User: How does my starting nanobody sit on its target, an ASCH domain-containing protein from unclassified Chloroflexota?

Target: MAEAIVSPDGKLQITRHSIVYPTMGPKSVQGALKNLSTAPVSAEIVVEFYDEPGTPLGQSTGVFKDIAPGEIRLFDLWAERLPNMYEVESHKIISLRTIA

Nanobody: QVQLVESGGGVVQPGRSLRLSCAASGSISSINAMGWYRQAPGKQRELVASILIRGGLTNYADSVKGRFTISRDNSKNTMYLQMNSLKPEDTAVYYCYATTFRRIAEGKYEQYGYWGQGTQVTVSS

A model of the two together, with the target as the first chain:
């Protein structure tokens, strides 16, 4: 079970995240992002993908604008355009931050 | 561009059910998530339910959990919101919402949203 991730400023939380293997298209990380603050915030999530031995294969970054207070926003970040994207077996959320 | 058309709104008594539909057209292959927002008079628009197109992961507002169910029919590019056990507090204009990811730099994507025109749901006794 992936542990909840909180942004450094405490305003954003990823409450769940997992790698998924869709029938069609690239593998991706799906999850839920919550605005813990009392004002709208925008978010950036960076996911790193790994092969079975744990070798980094690349990153995918998602930008999510104007998340309302308390709102949960679903995300689906694709392992697209990575050199060895068909070798993806695991992931890590390496950054969650608020942005302008 | 994505166009969204809602239907199924109406006036119902408390405790009854309604089913909202949202038909998507246009550049629909790029849609990665869909959902429903609602806005009551004098209140801010709030997310009610959402679903990821790939894999079907769902999310619900606490106020509707256990009563509302979001689903979609892949063959028709139509999303539904089944609203059971309706309460006066559910009275609002319900908007269909869909998002796409647009590449803004190498490996970096921004979520962009599209809105329907809204359908009125009124729950009154």
């Amino acid at each position: 079970m992936a542990e909840a991730i909180v942004s450094p400023d405490g305003k954003l939380q990823i409450t769940r995240h997992s790698i998924v293997y869709p029938t069609m298209g690239p593998k991706s990380v799906q999850g839920a992002l919550k605005n813990l603050s009392t004002a709208p915030v925008s978010a950036e999530i960076v996911v790193e993908f790994y092969d079975e031995p744990g070798t980094p294969l690349g990153q995918s970054t998602g930008v999510f604008k104007d998340i309302a207070p308390g709102e949960i926003r679903l995300f689906d970040l694709w392992a697209e355009r990575l050199p060895n994207m068909y070798e993806v077996e695991s992931h890590k959320i390496i950054s969650l931050r608020t942005i302008a | 561009q994505v166009q969204l058309v809602e239907s199924g709104g109406g006036v119902v008594q408390p405790g009854r059910s309604l089913r909202l539909s949202c038909a998507a057209s246009g550049s629909i292959s790029s849609i990665n998530a869909m959902g429903w927002y609602r806005q009551a008079p004098g209140k801010q628009r709030e997310l009610v339910a959402s679903i990821l197109i790939r894999g079907g992961l769902t999310n619900y507002a606490d106020s509707v959990k256990g009563r509302f169910t979001i689903s979609r029919d892949n063959s028709k590019n139509t999303m539904y919101l089944q609203m059971n056990s309706l309460k006066p507090e559910d009275t609002a204009v319900y908007y269909c919402y869909a998002t796409t990811f647009r590449r803004i730099a190498e490996g970096k994507y921004e979520q962009y949203g599209y809105w329907g025109q809204g359908t009125q749901v009124t729950v009154s006794s």

Expert: Numbering each chain sequentially, binder G107, Y109 and Q111 in CDR3 pair backbone to backbone with a target strand at T61 and V63. CDR2 covers target L74 and reaches toward W78, while framework Y37 and L47 meet target E71. All structures and outcomes here are computed predictions about the interface, not measurements.

User: Does the F101T/Q111P variant still hold onto the target as well as before?

Expert: Both original residues rest on target F64, and Q111 also hydrogen-bonds to target V63 and R73. The variant is predicted to hold about as well, so the start remains the working design. P111 keeps only the F64 contact and T101 has no lasting partner. Binder I104 now meets target V63, which may compensate.

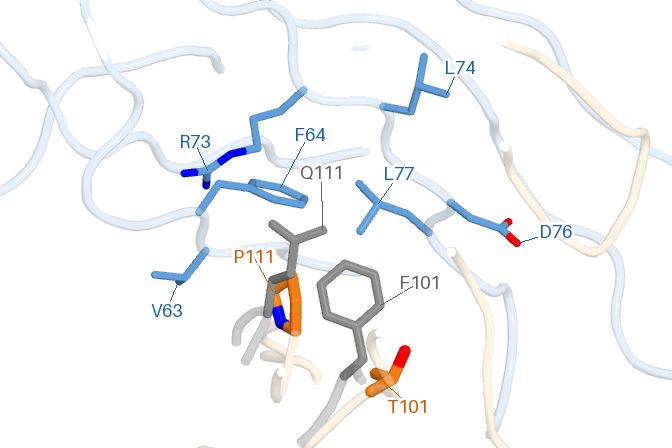
F101T/Q111P, with old side chains gray, new ones orange, and target residues including V63, F64 and R73 blue. These views use one predicted model apiece and draw its polar contacts as dashes; the discussion ignores those that don't recur across predictions.

User: Can you tell me whether Q111G damages the interface?

Expert: This removes the side chain lying against target F64 and R73. Yes, predicted binding suffers, and it is dropped. Glycine makes backbone hydrogen bonds with target V63 and K65, but binder K108 loses its salt bridge to target E44. Giving up the F64 packing, which proline retains, may contribute.

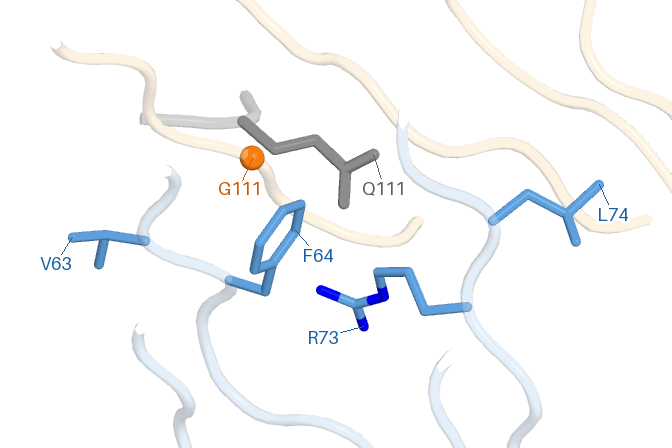
Q111G beside target V63, F64 and R73.

User: Is E110D an improvement or a regression?

Expert: E110 touches target V63 and forms a salt bridge with target K65. The design is predicted to perform on par, so E110 stays. The shorter aspartate keeps V63 but loses the bridge, suggesting that this charge pair adds little.

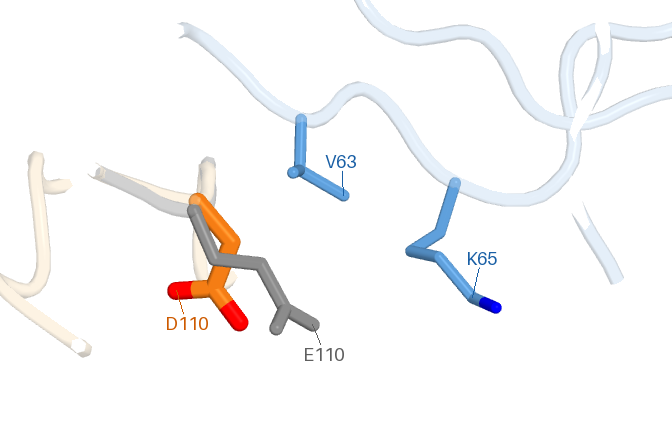
E110D with target V63 and K65.

User: Suppose someone swaps in E106W. Is that an upgrade?

Expert: E106 only grazes target R81. The prediction is more of a wash, and the substitution is left out. Tryptophan finds no stable contact, so its large ring probably goes unused.

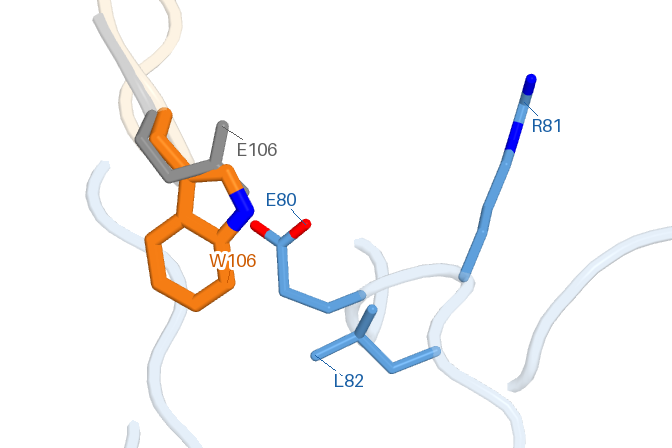
E106W near target E80, R81 and L82.

User: Does the nanobody hold on as well with L57M?

Expert: L57, in CDR2, lies against target R16, G31 and L74. The modelled hold is even better, and L57M enters the working design. Methionine touches the same residues, and binder Y109 gains a hydrogen bond to target E80. A flexible, unbranched chain may fit this surface more comfortably.

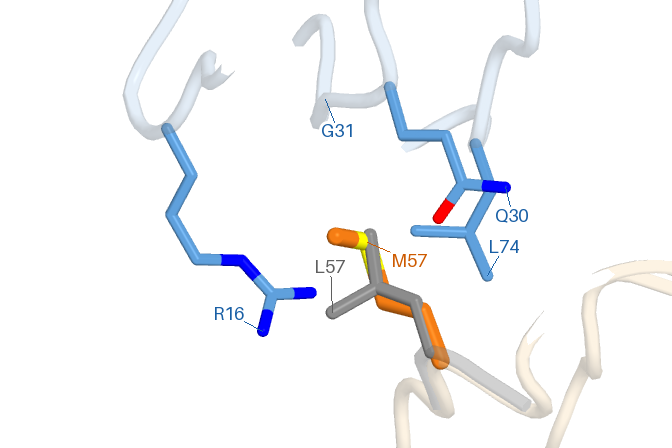
L57M with target R16, G31 and L74.

User: Would A33V/G113F harm the interface?

Expert: Neither A33 in CDR1 nor G113 in CDR3 has a consistent target contact. No, binding is expected to benefit, and both substitutions are carried forward. F113 leans on target R73, while V33 brushes target L74. Aromatic rings pair well with arginine, a plausible reason, though neither substitution is assessed alone.

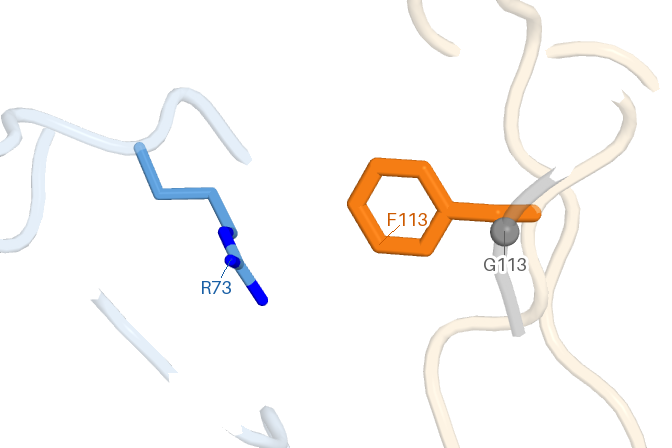
G113F beside target R73.

User: Is R54L/N59A a step forward or back from the working design?

Expert: R54 touches target P22 and W78, hydrogen-bonds to P26, S28 and Q30, and forms a salt bridge with D76. Binder N59 contacts target I72 and L74. Predicted binding is about level, so neither is adopted. L54 keeps only the backbone bond to Q30, while A59 still meets I72 and L74. New packing by binder N32 on target D76 and binder R103 on target R81 may offset the losses.

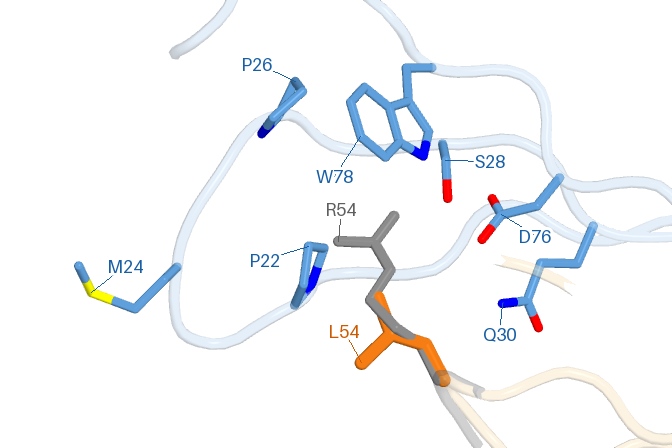
R54L among target P22, S28, Q30, D76 and W78.

User: Would swapping in R103D/Q111Y upgrade binding?

Expert: R103 sits near the likewise positive target R81, and Q111 now contacts target V63, F64, R73 and L74. No, the prediction is a large downgrade, and the pair is discarded. D103 gains a salt bridge with R81. Y111 keeps V63 and F64 but trades R73 and L74 for target D76's backbone, and binder F101 leaves F64. Tyrosine may crowd that patch, although the two effects cannot be separated.

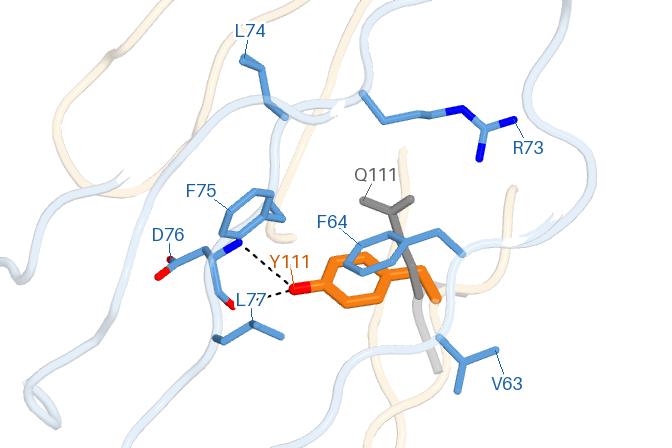
Q111Y with target V63, F64, R73 and D76.

User: Does S30G/Y109N grip the target as well as before?

Expert: S30, in CDR1, skims target W78, and Y109 pairs with target T61 and V63. Yes, the predicted grip is similar, and the working design stands. G30 has no steady partner, while N109 preserves the pairing, presumably because those bonds use only its backbone.

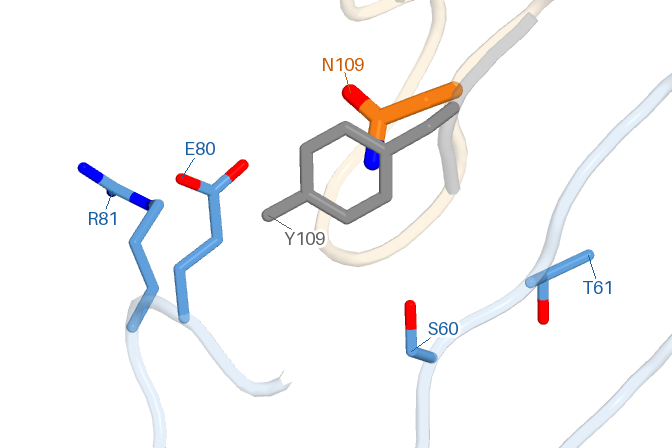
Y109N near target T61, E80 and R81.

User: Could you tell me whether F101M hurts the interface?

Expert: F101 currently rests against target F64, D76 and L77. No, computed binding improves, and F101M joins the working design. Methionine keeps only F64. Binder N32 gains a hydrogen bond to D76's backbone and binder S50 meets target L74, although binder R54 loses its salt bridge. A slimmer side chain may let the neighbouring loops settle closer.

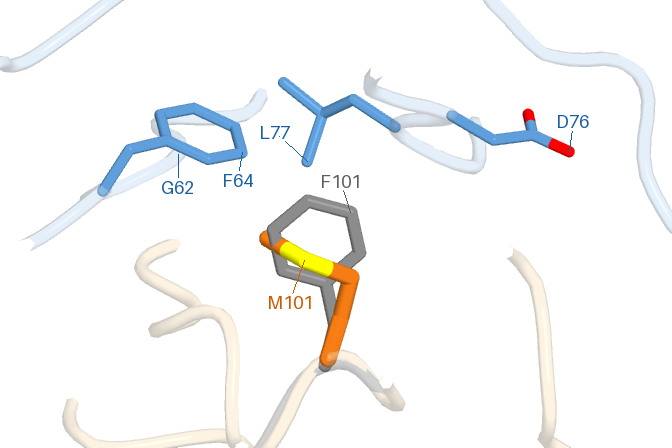
F101M with target F64, D76 and L77.

User: For binding, is K108R a gain or a loss?

Expert: K108 forms a salt bridge with target E44 and lies across target T61 and V63. Neither is predicted, so lysine stays. Arginine reproduces those contacts, suggesting that either long, positive side chain serves.

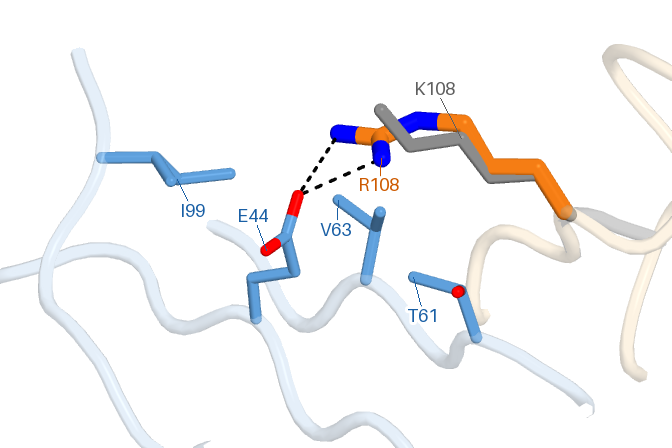
K108R beside target E44, T61 and V63.

User: Suppose it comes as G107S/K108R. Is that an upgrade?

Expert: Next to K108 and its contacts, G107 bonds to target T61's backbone. No, this is a predicted wash and is not retained. Serine keeps the backbone bond and arginine the salt bridge, though it nears the positive target R97. The preserved pairing probably explains the tie.

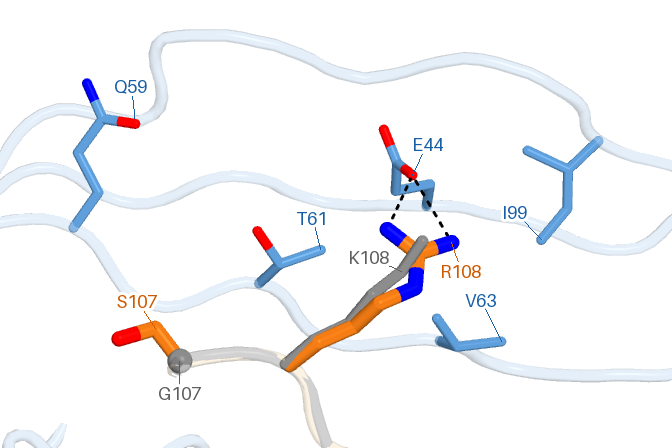
G107S/K108R with target E44, Q59, T61 and V63.

User: Does the S50F variant hold on as well?

Expert: S50, in CDR2, sits against target L74. No, it is predicted to hold far less well, so serine remains. Phenylalanine still touches L74, but binder Y37 and L47 lose their packing on target E71, and binder N59 loses its hydrogen bond to target I72. The ring probably wedges this side of the interface apart.

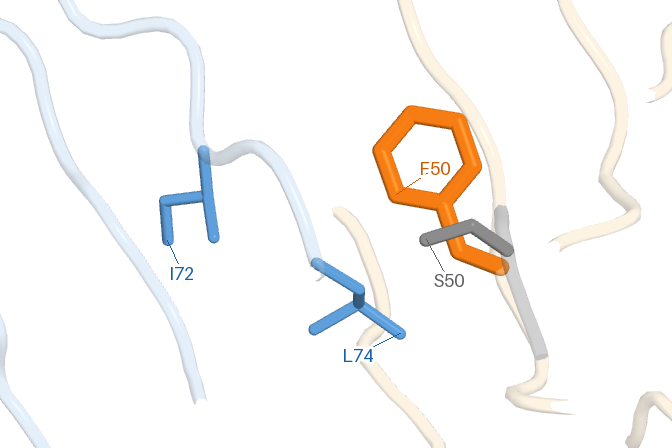
S50F beside target I72 and L74.

User: Does N32S damage the interface?

Expert: N32, in CDR1, touches target D76 and hydrogen-bonds to its backbone. No, binding is expected to hold, with the working design unchanged. Serine keeps the contact without the bond, so that bond appears dispensable.

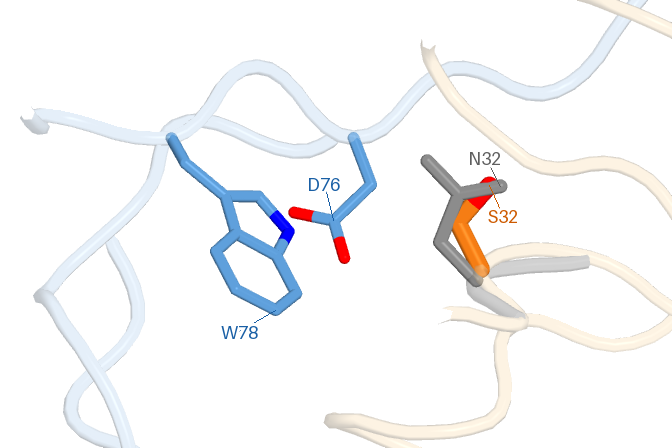
N32S with target D76 and W78.

User: Is I51T/N59S an improvement or a regression?

Expert: I51 hardly reaches target L74, while N59 touches it and bonds to target I72's backbone. The pair is predicted to be on par and is set aside. T51 stays marginal, and S59 keeps L74 but loses I72. Along with the alanine design, this suggests that position 59 tolerates smaller residues.

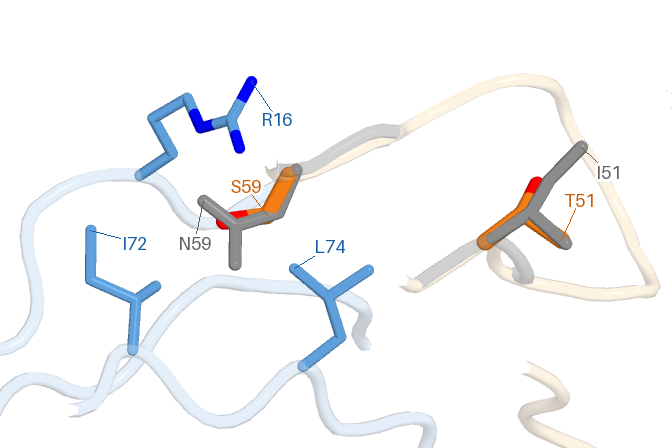
I51T/N59S near target R16, I72 and L74.

User: If someone puts in S29F, is that an upgrade?

Expert: S29, in CDR1, has only glancing contact with target W78. No, modelled binding is much the same, and S29 stays. The ring also just grazes W78, probably too lightly to stack.

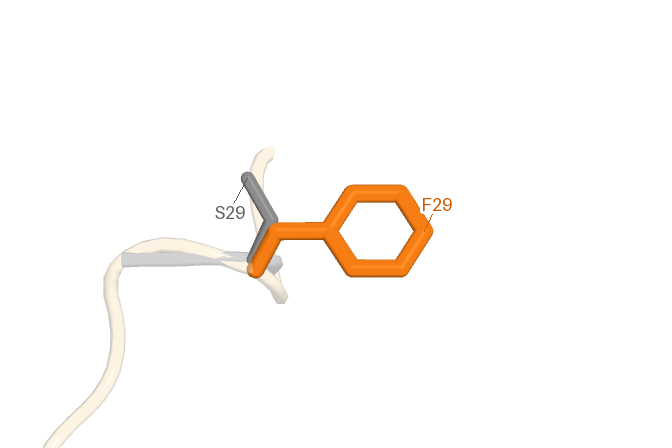
S29F, with no target residue close enough to draw.

User: And does S29I hold on as well as the working design?

Expert: It replaces the same serine at the fringe of target W78. Yes, it is predicted to hold equally well, and serine again stays. Isoleucine scarcely reaches W78 either, suggesting that this position lies outside the useful interface.

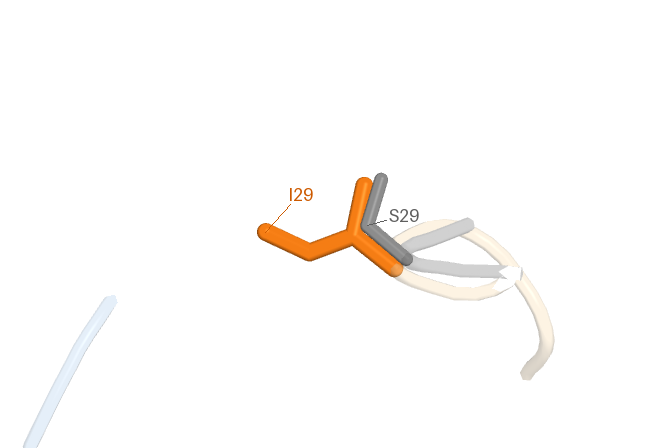
S29I, with no target residue near enough to show.

User: Which design is best overall, and what does this target want?

Expert: The best carries A33V/L57M/F101M/G113F. Its predicted binding is far better than the start's, with a confidently modelled interface.

Its sequence is: QVQLVESGGGVVQPGRSLRLSCAASGSISSINVMGWYRQAPGKQRELVASILIRGGMTNYADSVKGRFTISRDNSKNTMYLQMNSLKPEDTAVYYCYATTMRRIAEGKYEQYFYWGQGTQVTVSS

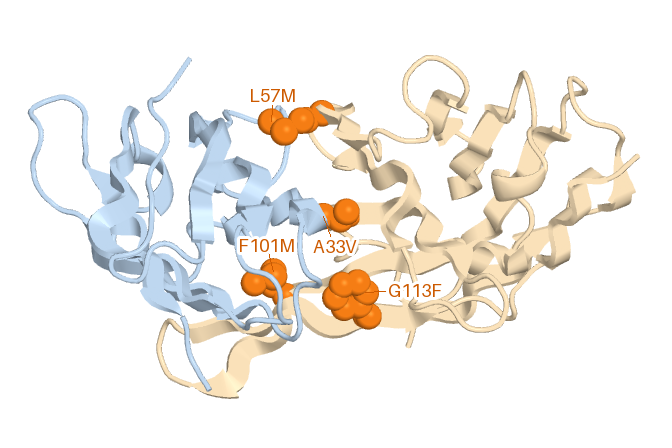
The final complex, with the target pale blue, the binder pale orange and the changed side chains as orange spheres.

The predictions favor a CDR3 whose backbone pairs with target T61 and V63, with some side-chain freedom at binder 107, 109 and 110, and lysine or arginine at 108 facing target E44. Around target F64 and R73, they favor methionine at binder 101, glutamine at 111 and phenylalanine at 113, the last assessed only together with valine at 33.

Around target L74 and R16, they favor a small residue at binder 50 and flexible methionine at 57, with framework Y37 and L47 left against target E71. They argue against a bulky ring at 50, glycine at 111 and the R103D/Q111Y pair, and show no gain from larger hydrophobic residues at the outlying binder positions 29 and 106.